The target is an Hpt protein: MNLHESFDNKTIEYGSDLAWSKARPVMAEQASLVFDKQKFFAQVLGDMNLAKKVLKIFMDEAPVLMRGLEKAVNNGALESCQAIAHKIAGTAGSISALSLWSAAKQMEKAVLEEENVNLRLMKDEVLMQFDLFKRVIGWWGILEE

The starting minibinder is: DDDAEEIEFLRDAADYWADLVARLAAELAASGASSGSTRDDRRILRILLAVLARITKSIRSRR

The two are predicted to dock like this:
Amino acid sequence: MNLHESFDNKTIEYGSDLAWSKARPVMAEQASLVFDKQKFFAQVLGDMNLAKKVLKIFMDEAPVLMRGLEKAVNNGALESCQAIAHKIAGTAGSISALSLWSAAKQMEKAVLEEENVNLRLMKDEVLMQFDLFKRVIGWWGILEE
Amino acid sequence: DDDAEEIEFLRDAADYWADLVARLAAELAASGASSGSTRDDRRILRILLAVLARITKSIRSRR
């Protein structure tokens, strides 16, 4: 049951691993696509209080949005899927969670534009990108101040 | 091409930042009477407005 929780901690350490600089420039670039901290801090004009407030709001709201998205997909409620995906995209954009933004945006567009969208597959991708975001930002370390 | 995706990203972010501004402004209006905590909230509101203005400027420059 909880084998994935242990797995999560290794991902956080991996995201900040000093070894990446020599052997894995692609991995470092991929981590910044999950959370571009330079872009985020520039966006909040270097204000740490605002950065923490926005991250706190995100971490409080995102699980609710993910559960809402799951329910909307399970019910086939296309309007709700679009609205929730749009909200996830906005929240991800505000914190430069680029890969989560991309997944949510793709789902939003697919609901609006495609006749045979695989909502479950797209929802699974959004949830996975949220998990990756949590691992990369070192959730417990950044917000512990 | 890259500019189009970046503009889409900035618009999504701007919508959310505008929502944050509205939510904080409503909290300030509802508290009414306020004390030192209201002063901190007003400072955050000014920074949020500056952030939103910067995003808007960035969208215009990329147009």

All structures and binding effects described here are computed predictions, not measurements.

## Glu8Gln

Glu8Gln, in the binder's first helix, is predicted to weaken binding. The original glutamate rests against target Trp101 and Lys105 and forms a salt bridge with Lys109. Glutamine keeps the shape but drops the charge, a plausible cause, though the mutant cannot be placed reliably on the target.

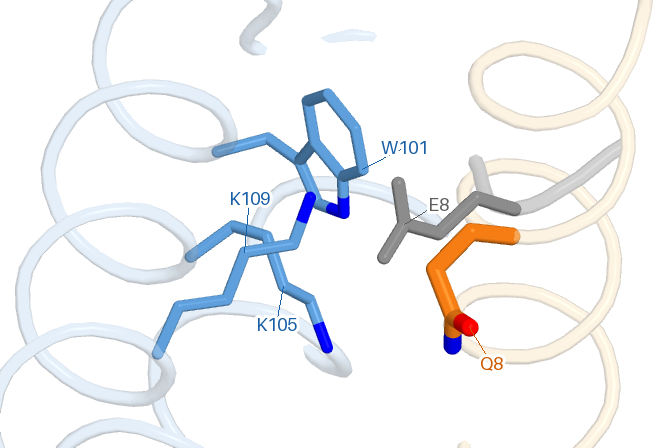
Glu8Gln, with the old side chain in gray, the new one in orange, and target Trp101, Lys105 and Lys109 in blue. Each close-up shows one of several predicted models, with close polar atoms joined by dashes; the text counts only contacts that most of the models share.

## Val51Trp

In the second helix, Val51Trp comes out behind in the prediction. Valine fits against target Gln43, Val44 and Leu45. No dependable bound structure emerges with tryptophan, whose large ring may not fit there.

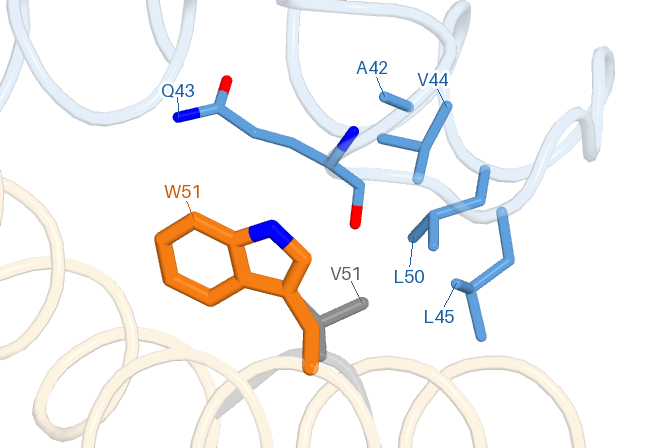
Val51Trp beside target Gln43, Val44 and Leu45.

## Glu8Asp/Tyr16Ala/Arg23Asp

These first-helix changes are disfavored by the calculation. In the baseline, binder Glu8 pairs with target Lys109, and binder Tyr16 and Arg23 both engage target Glu61. Aspartate at position 23 could repel that glutamate, but the mutant's placement is uncertain and no single change can be blamed.

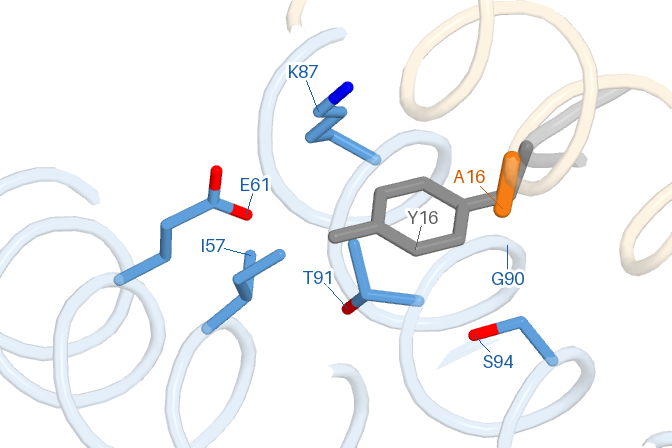
Tyr16Ala near target Glu61, Gly90, Thr91 and Ser94.

## Glu6Thr

The predicted effect of Glu6Thr is negative, so the starting design remains the baseline. This glutamate, early in the first helix, forms a salt bridge with target Lys39. Short, neutral threonine cannot do the same, which may explain the result, although there is no trustworthy complex to inspect.

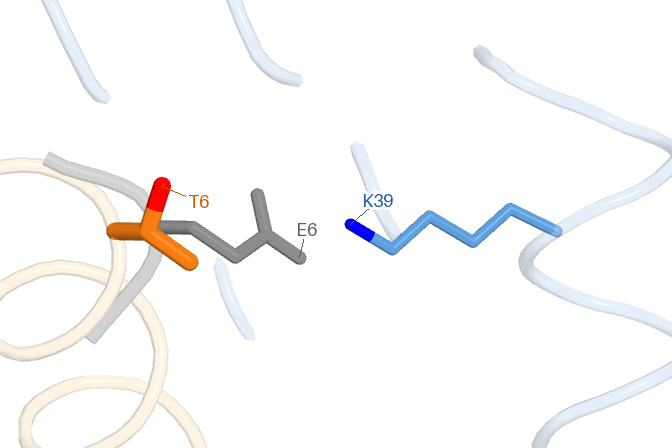
Glu6Thr next to target Lys39.

## Tyr16Ser

Tyr16Ser is predicted to strengthen binding and becomes the baseline. Tyrosine lies across target Gly90, Thr91 and Ser94 and hydrogen-bonds to Glu61. Serine gives up Glu61 and Thr91, stays against Gly90 and gains a hydrogen bond to Ser94. A small polar side chain may suit this close approach between helices.

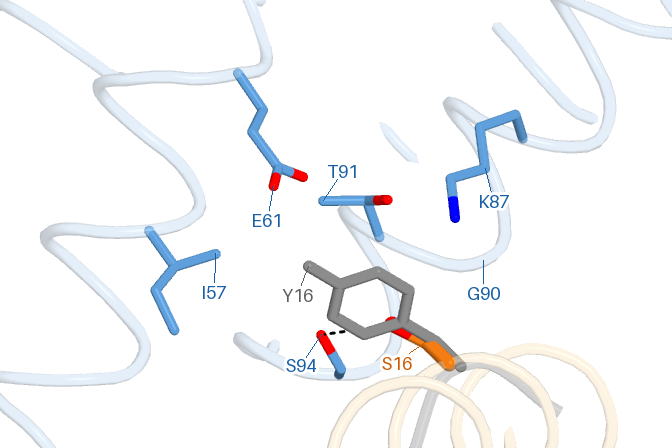
Tyr16Ser with target Glu61, Gly90, Thr91 and Ser94.

## Arg54Tyr

The calculation disfavors Arg54Tyr, late in the second helix. Arginine leans on target Leu45 and hydrogen-bonds to the backbone of Ala42. Tyrosine instead sits against target Ala42 and Gln43, while binder Ile55 also reaches that glutamine. The new packing apparently does not repay what arginine provides.

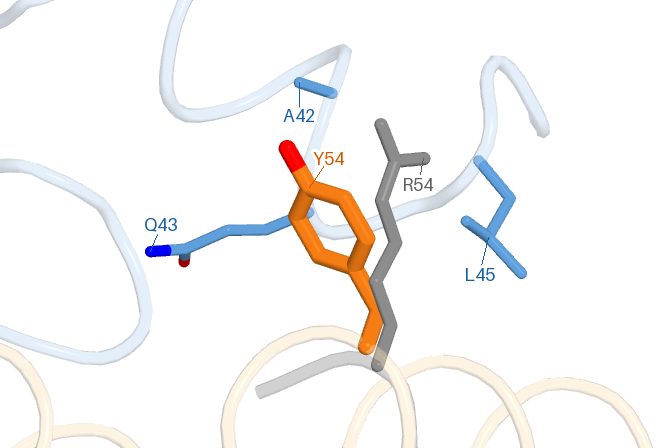
Arg54Tyr beside target Ala42, Gln43 and Leu45.

## Asp12Glu/Ala50Ile

This mutant, with a change in each helix, comes out far behind in the prediction. Binder Asp12 hydrogen-bonds to target Trp101 and pairs with Lys105, whereas binder Ala50 only grazes target Leu45. A longer acid could upset that polar geometry, but the complex is too uncertain to tell, and isoleucine may contribute.

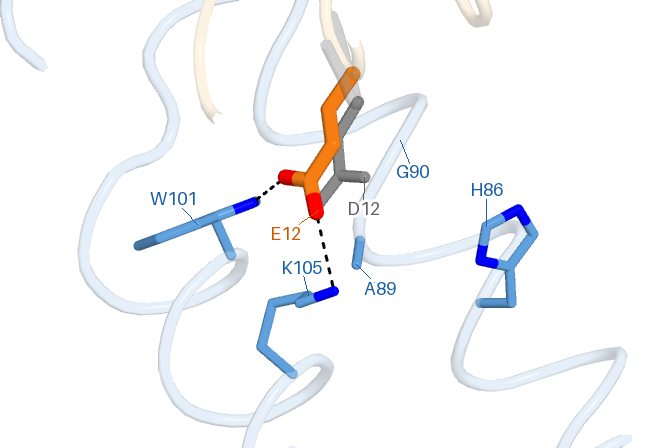
Asp12Glu near target Ala89, Trp101 and Lys105.

## Arg23His

Arg23His is predicted to weaken binding greatly. Arginine reaches from the first helix to form a salt bridge with target Glu61. Histidine is shorter and mostly neutral, so it probably cannot maintain the pairing. The mutant finds no convincing position on the target.

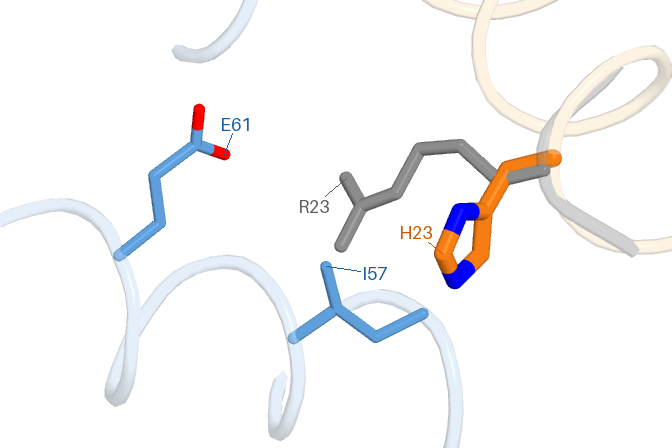
Arg23His with target Ile57 and Glu61.

## Ala50Lys

Ala50Lys comes out ahead in the prediction and joins the baseline. Both side chains merely brush target Leu45 from the second helix, so the contacts do not explain the gain.

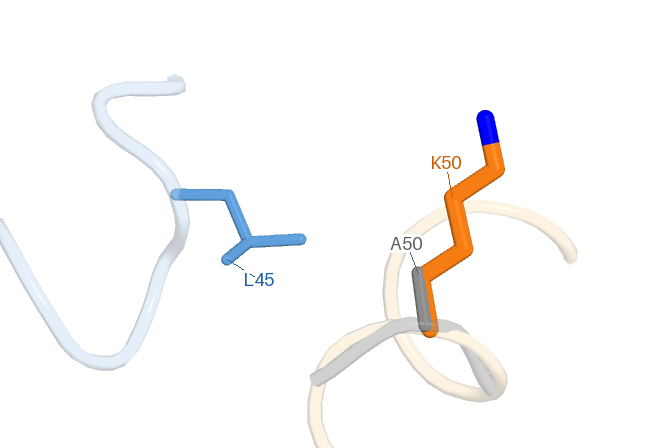
Ala50Lys next to target Leu45.

## Leu20Ile

For Leu20Ile, the predicted effect is strongly negative. Leucine, in the first helix, nestles against target Val54 and Ile57, which isoleucine hardly reaches. Binder Trp17 also loses a hydrogen bond to target Gln43, although binder Lys50 settles onto target Leu45. Branching closer to the backbone seems a poor way to cover this hydrophobic patch.

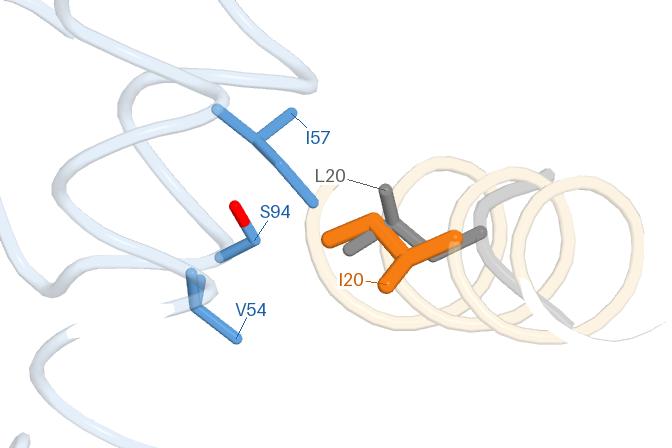
Leu20Ile near target Val54, Ile57 and Ser94.

## Glu8Leu/Trp17Phe/Asp19Trp

Together, these first-helix changes leave predicted binding about the same, and none is kept. Salt bridges to target Lys109 and Lys87 disappear, as do hydrogen bonds to Gln43 and Ser94. In exchange, binder Trp19 lies against target Glu61, binder Asp41 pairs with target Lys53, and binder Arg23 no longer sits near the like charge of target Lys87. Gains and losses may cancel.

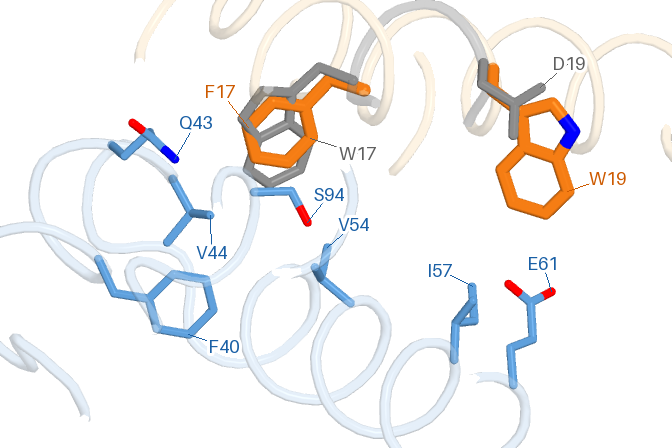
Trp17Phe/Asp19Trp among target Gln43, Val54, Glu61 and Ser94.

## Asp15Glu/Trp17Phe

This pair is favored by the calculation and carried forward. Where binder Asp15 scarcely meets target His86, the longer glutamate rests against it and forms a hydrogen bond. Binder Phe17 fits against target Gln43, Val44, Val54 and Ser94, and binder Ile55 gains contact with target Gln43. Hydrogen bonds from binder positions 16 and 17 are lost. The extra reach to His86 may outweigh that, but neither change is tested alone.

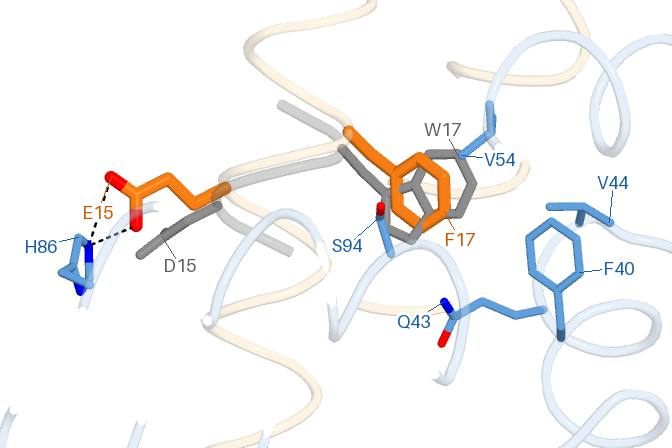
Asp15Glu/Trp17Phe with target Gln43, Val44, Val54, His86 and Ser94.

## Asp12Gly/Ala13Gln

Asp12Gly/Ala13Gln is predicted to weaken binding. Glycine gives up aspartate's hydrogen bond to target Trp101 and salt bridge to Lys105, and may loosen the first helix. Glutamine adds a hydrogen bond to the backbone of target Gly93. Binder Glu8 now pairs with target Lys105, but binder Glu6 loses target Lys39, and the compensation appears insufficient.

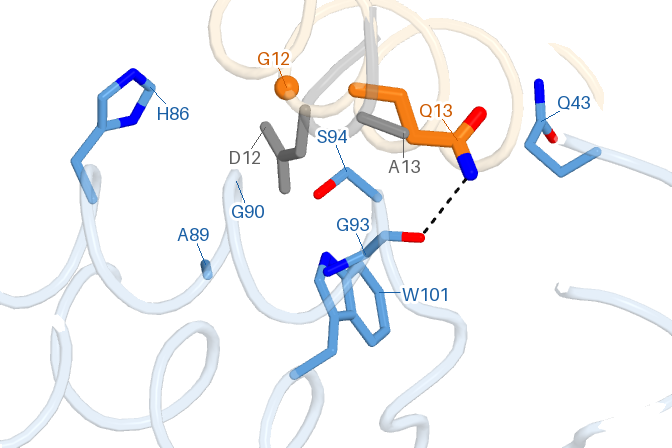
Asp12Gly/Ala13Gln near target Ala89, Gly90, Gly93 and Trp101.

## Ile55Ser

The calculation strongly disfavors Ile55Ser. Near the end of the second helix, isoleucine rests on target Gln43. Serine offers less packing surface and is a poorer helix former. Either could matter, but the mutant's bound arrangement is unresolved.

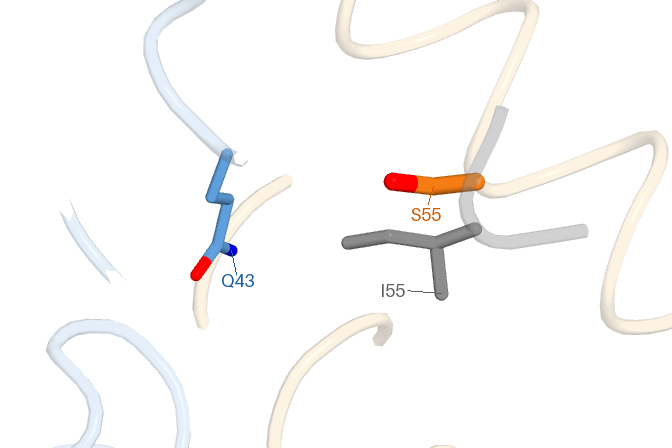
Ile55Ser beside target Gln43.

## Glu8Asp/Arg54Ser

This mutant comes out roughly level in the prediction, and the baseline stays. Aspartate preserves the contacts with target Trp101 and Lys105 and the salt bridge to Lys109, suggesting that either acid can serve. Serine loses the hydrogen bond to target Ala42 and most contact with Leu45, with no evident cost in this combination.

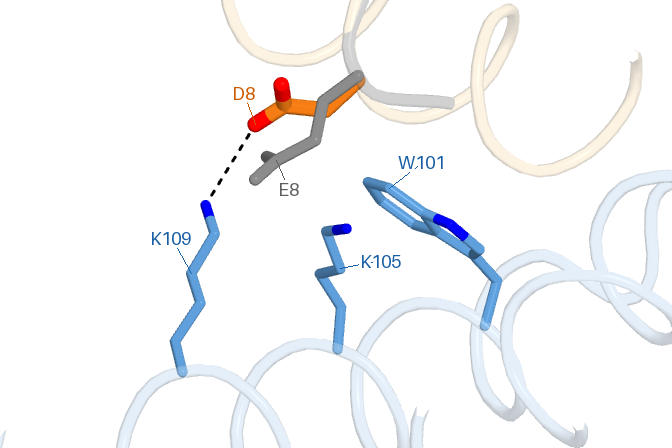
Glu8Asp with target Trp101, Lys105 and Lys109.

## Leu20Tyr/Val21Ala/Ile44Thr

The predicted effect of these changes is positive, making this mutant the baseline. Binder Tyr20 covers target Val54 and Ile57, where leucine in the preceding baseline holds only Ile57. On the second helix, Thr44 replaces packing against target Lys53 with a hydrogen bond, and binder Asp40 gains a salt bridge to the same lysine. Binder Val51 slips off target Gln43, and position 21 makes no lasting contact either way. Broader packing and polar partners for the lysine could both contribute.

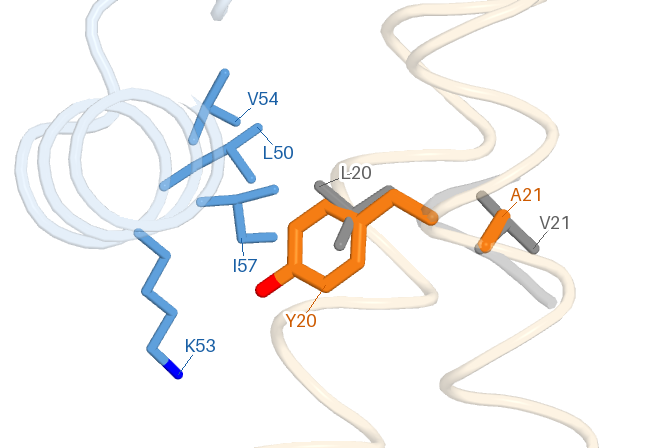
Leu20Tyr/Val21Ala near target Leu50, Lys53, Val54 and Ile57.

## Leu10Ser/Glu15His/Arg23Met

These first-helix changes fall far behind in the prediction. Serine loses a faint contact with target Gln43, histidine lets go of target His86, and methionine trades the salt bridge to target Glu61 for contact with Ile57. Binder Tyr20 shifts from target Val54 toward Phe58 and Glu61, and binder Asp40 loses target Lys53. The missing polar pairings are a likely cause.

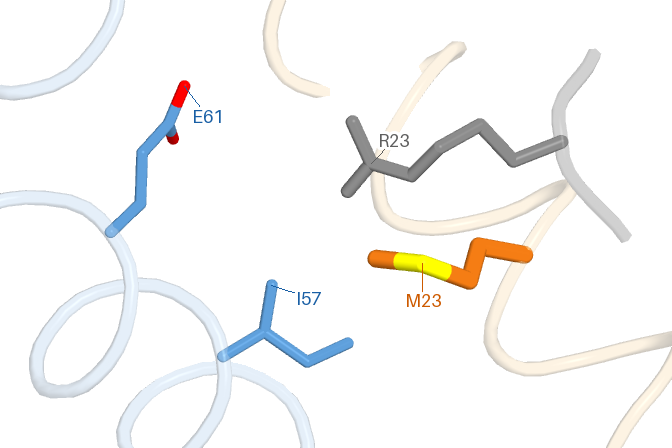
Arg23Met beside target Ile57 and Glu61.

## What the predictions favor

The best design overall is: DDDAEEIEFLRDAAESFADYAARLAAELAASGASSGSTRDDRRTLRILLKVLARITKSIRSRR

It carries Asp15Glu/Tyr16Ser/Trp17Phe/Leu20Tyr/Val21Ala/Ile44Thr/Ala50Lys and comes out far ahead of the start in the prediction, with a confidently modeled interface.

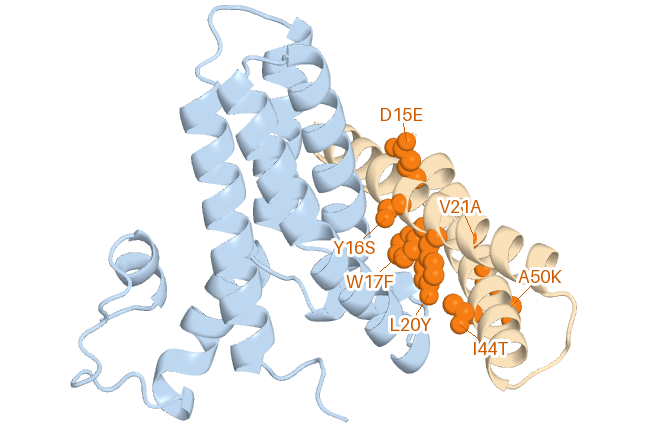
The final complex, with the target in pale blue, the binder in pale orange and the changed side chains as orange spheres.

Along the binder's first helix, the predictions favor a packed center flanked by complementary charges. Aromatic residues at positions 17 and 20 cover target Val44, Val54 and Ile57, while a small serine at 16 fits against target Gly90. Binder Phe9, never varied, lies against target Leu98 and Trp101. Acids at 6, 8 and 12 meet target Lys39, Lys109 and Lys105, glutamate at 15 reaches target His86, and arginine at 23 pairs with target Glu61.

On the second helix, aliphatic side chains at 47, 48, 51 and 55 cover target Leu50 and the stretch from Gln43 to Leu45. Binder Asp40 and Thr44 offer polar partners to target Lys53, and binder Arg43 pairs with target Asp47. Lysine is favored over alanine at binder position 50, for no clear structural reason.

The predictions argue against neutralizing the binder's charges at 6, 8 or 23, and against isoleucine at 20, tryptophan at 51, tyrosine at 54 or serine at 55. Binder Asp12 also looks worth keeping, though it is only ever changed alongside another residue.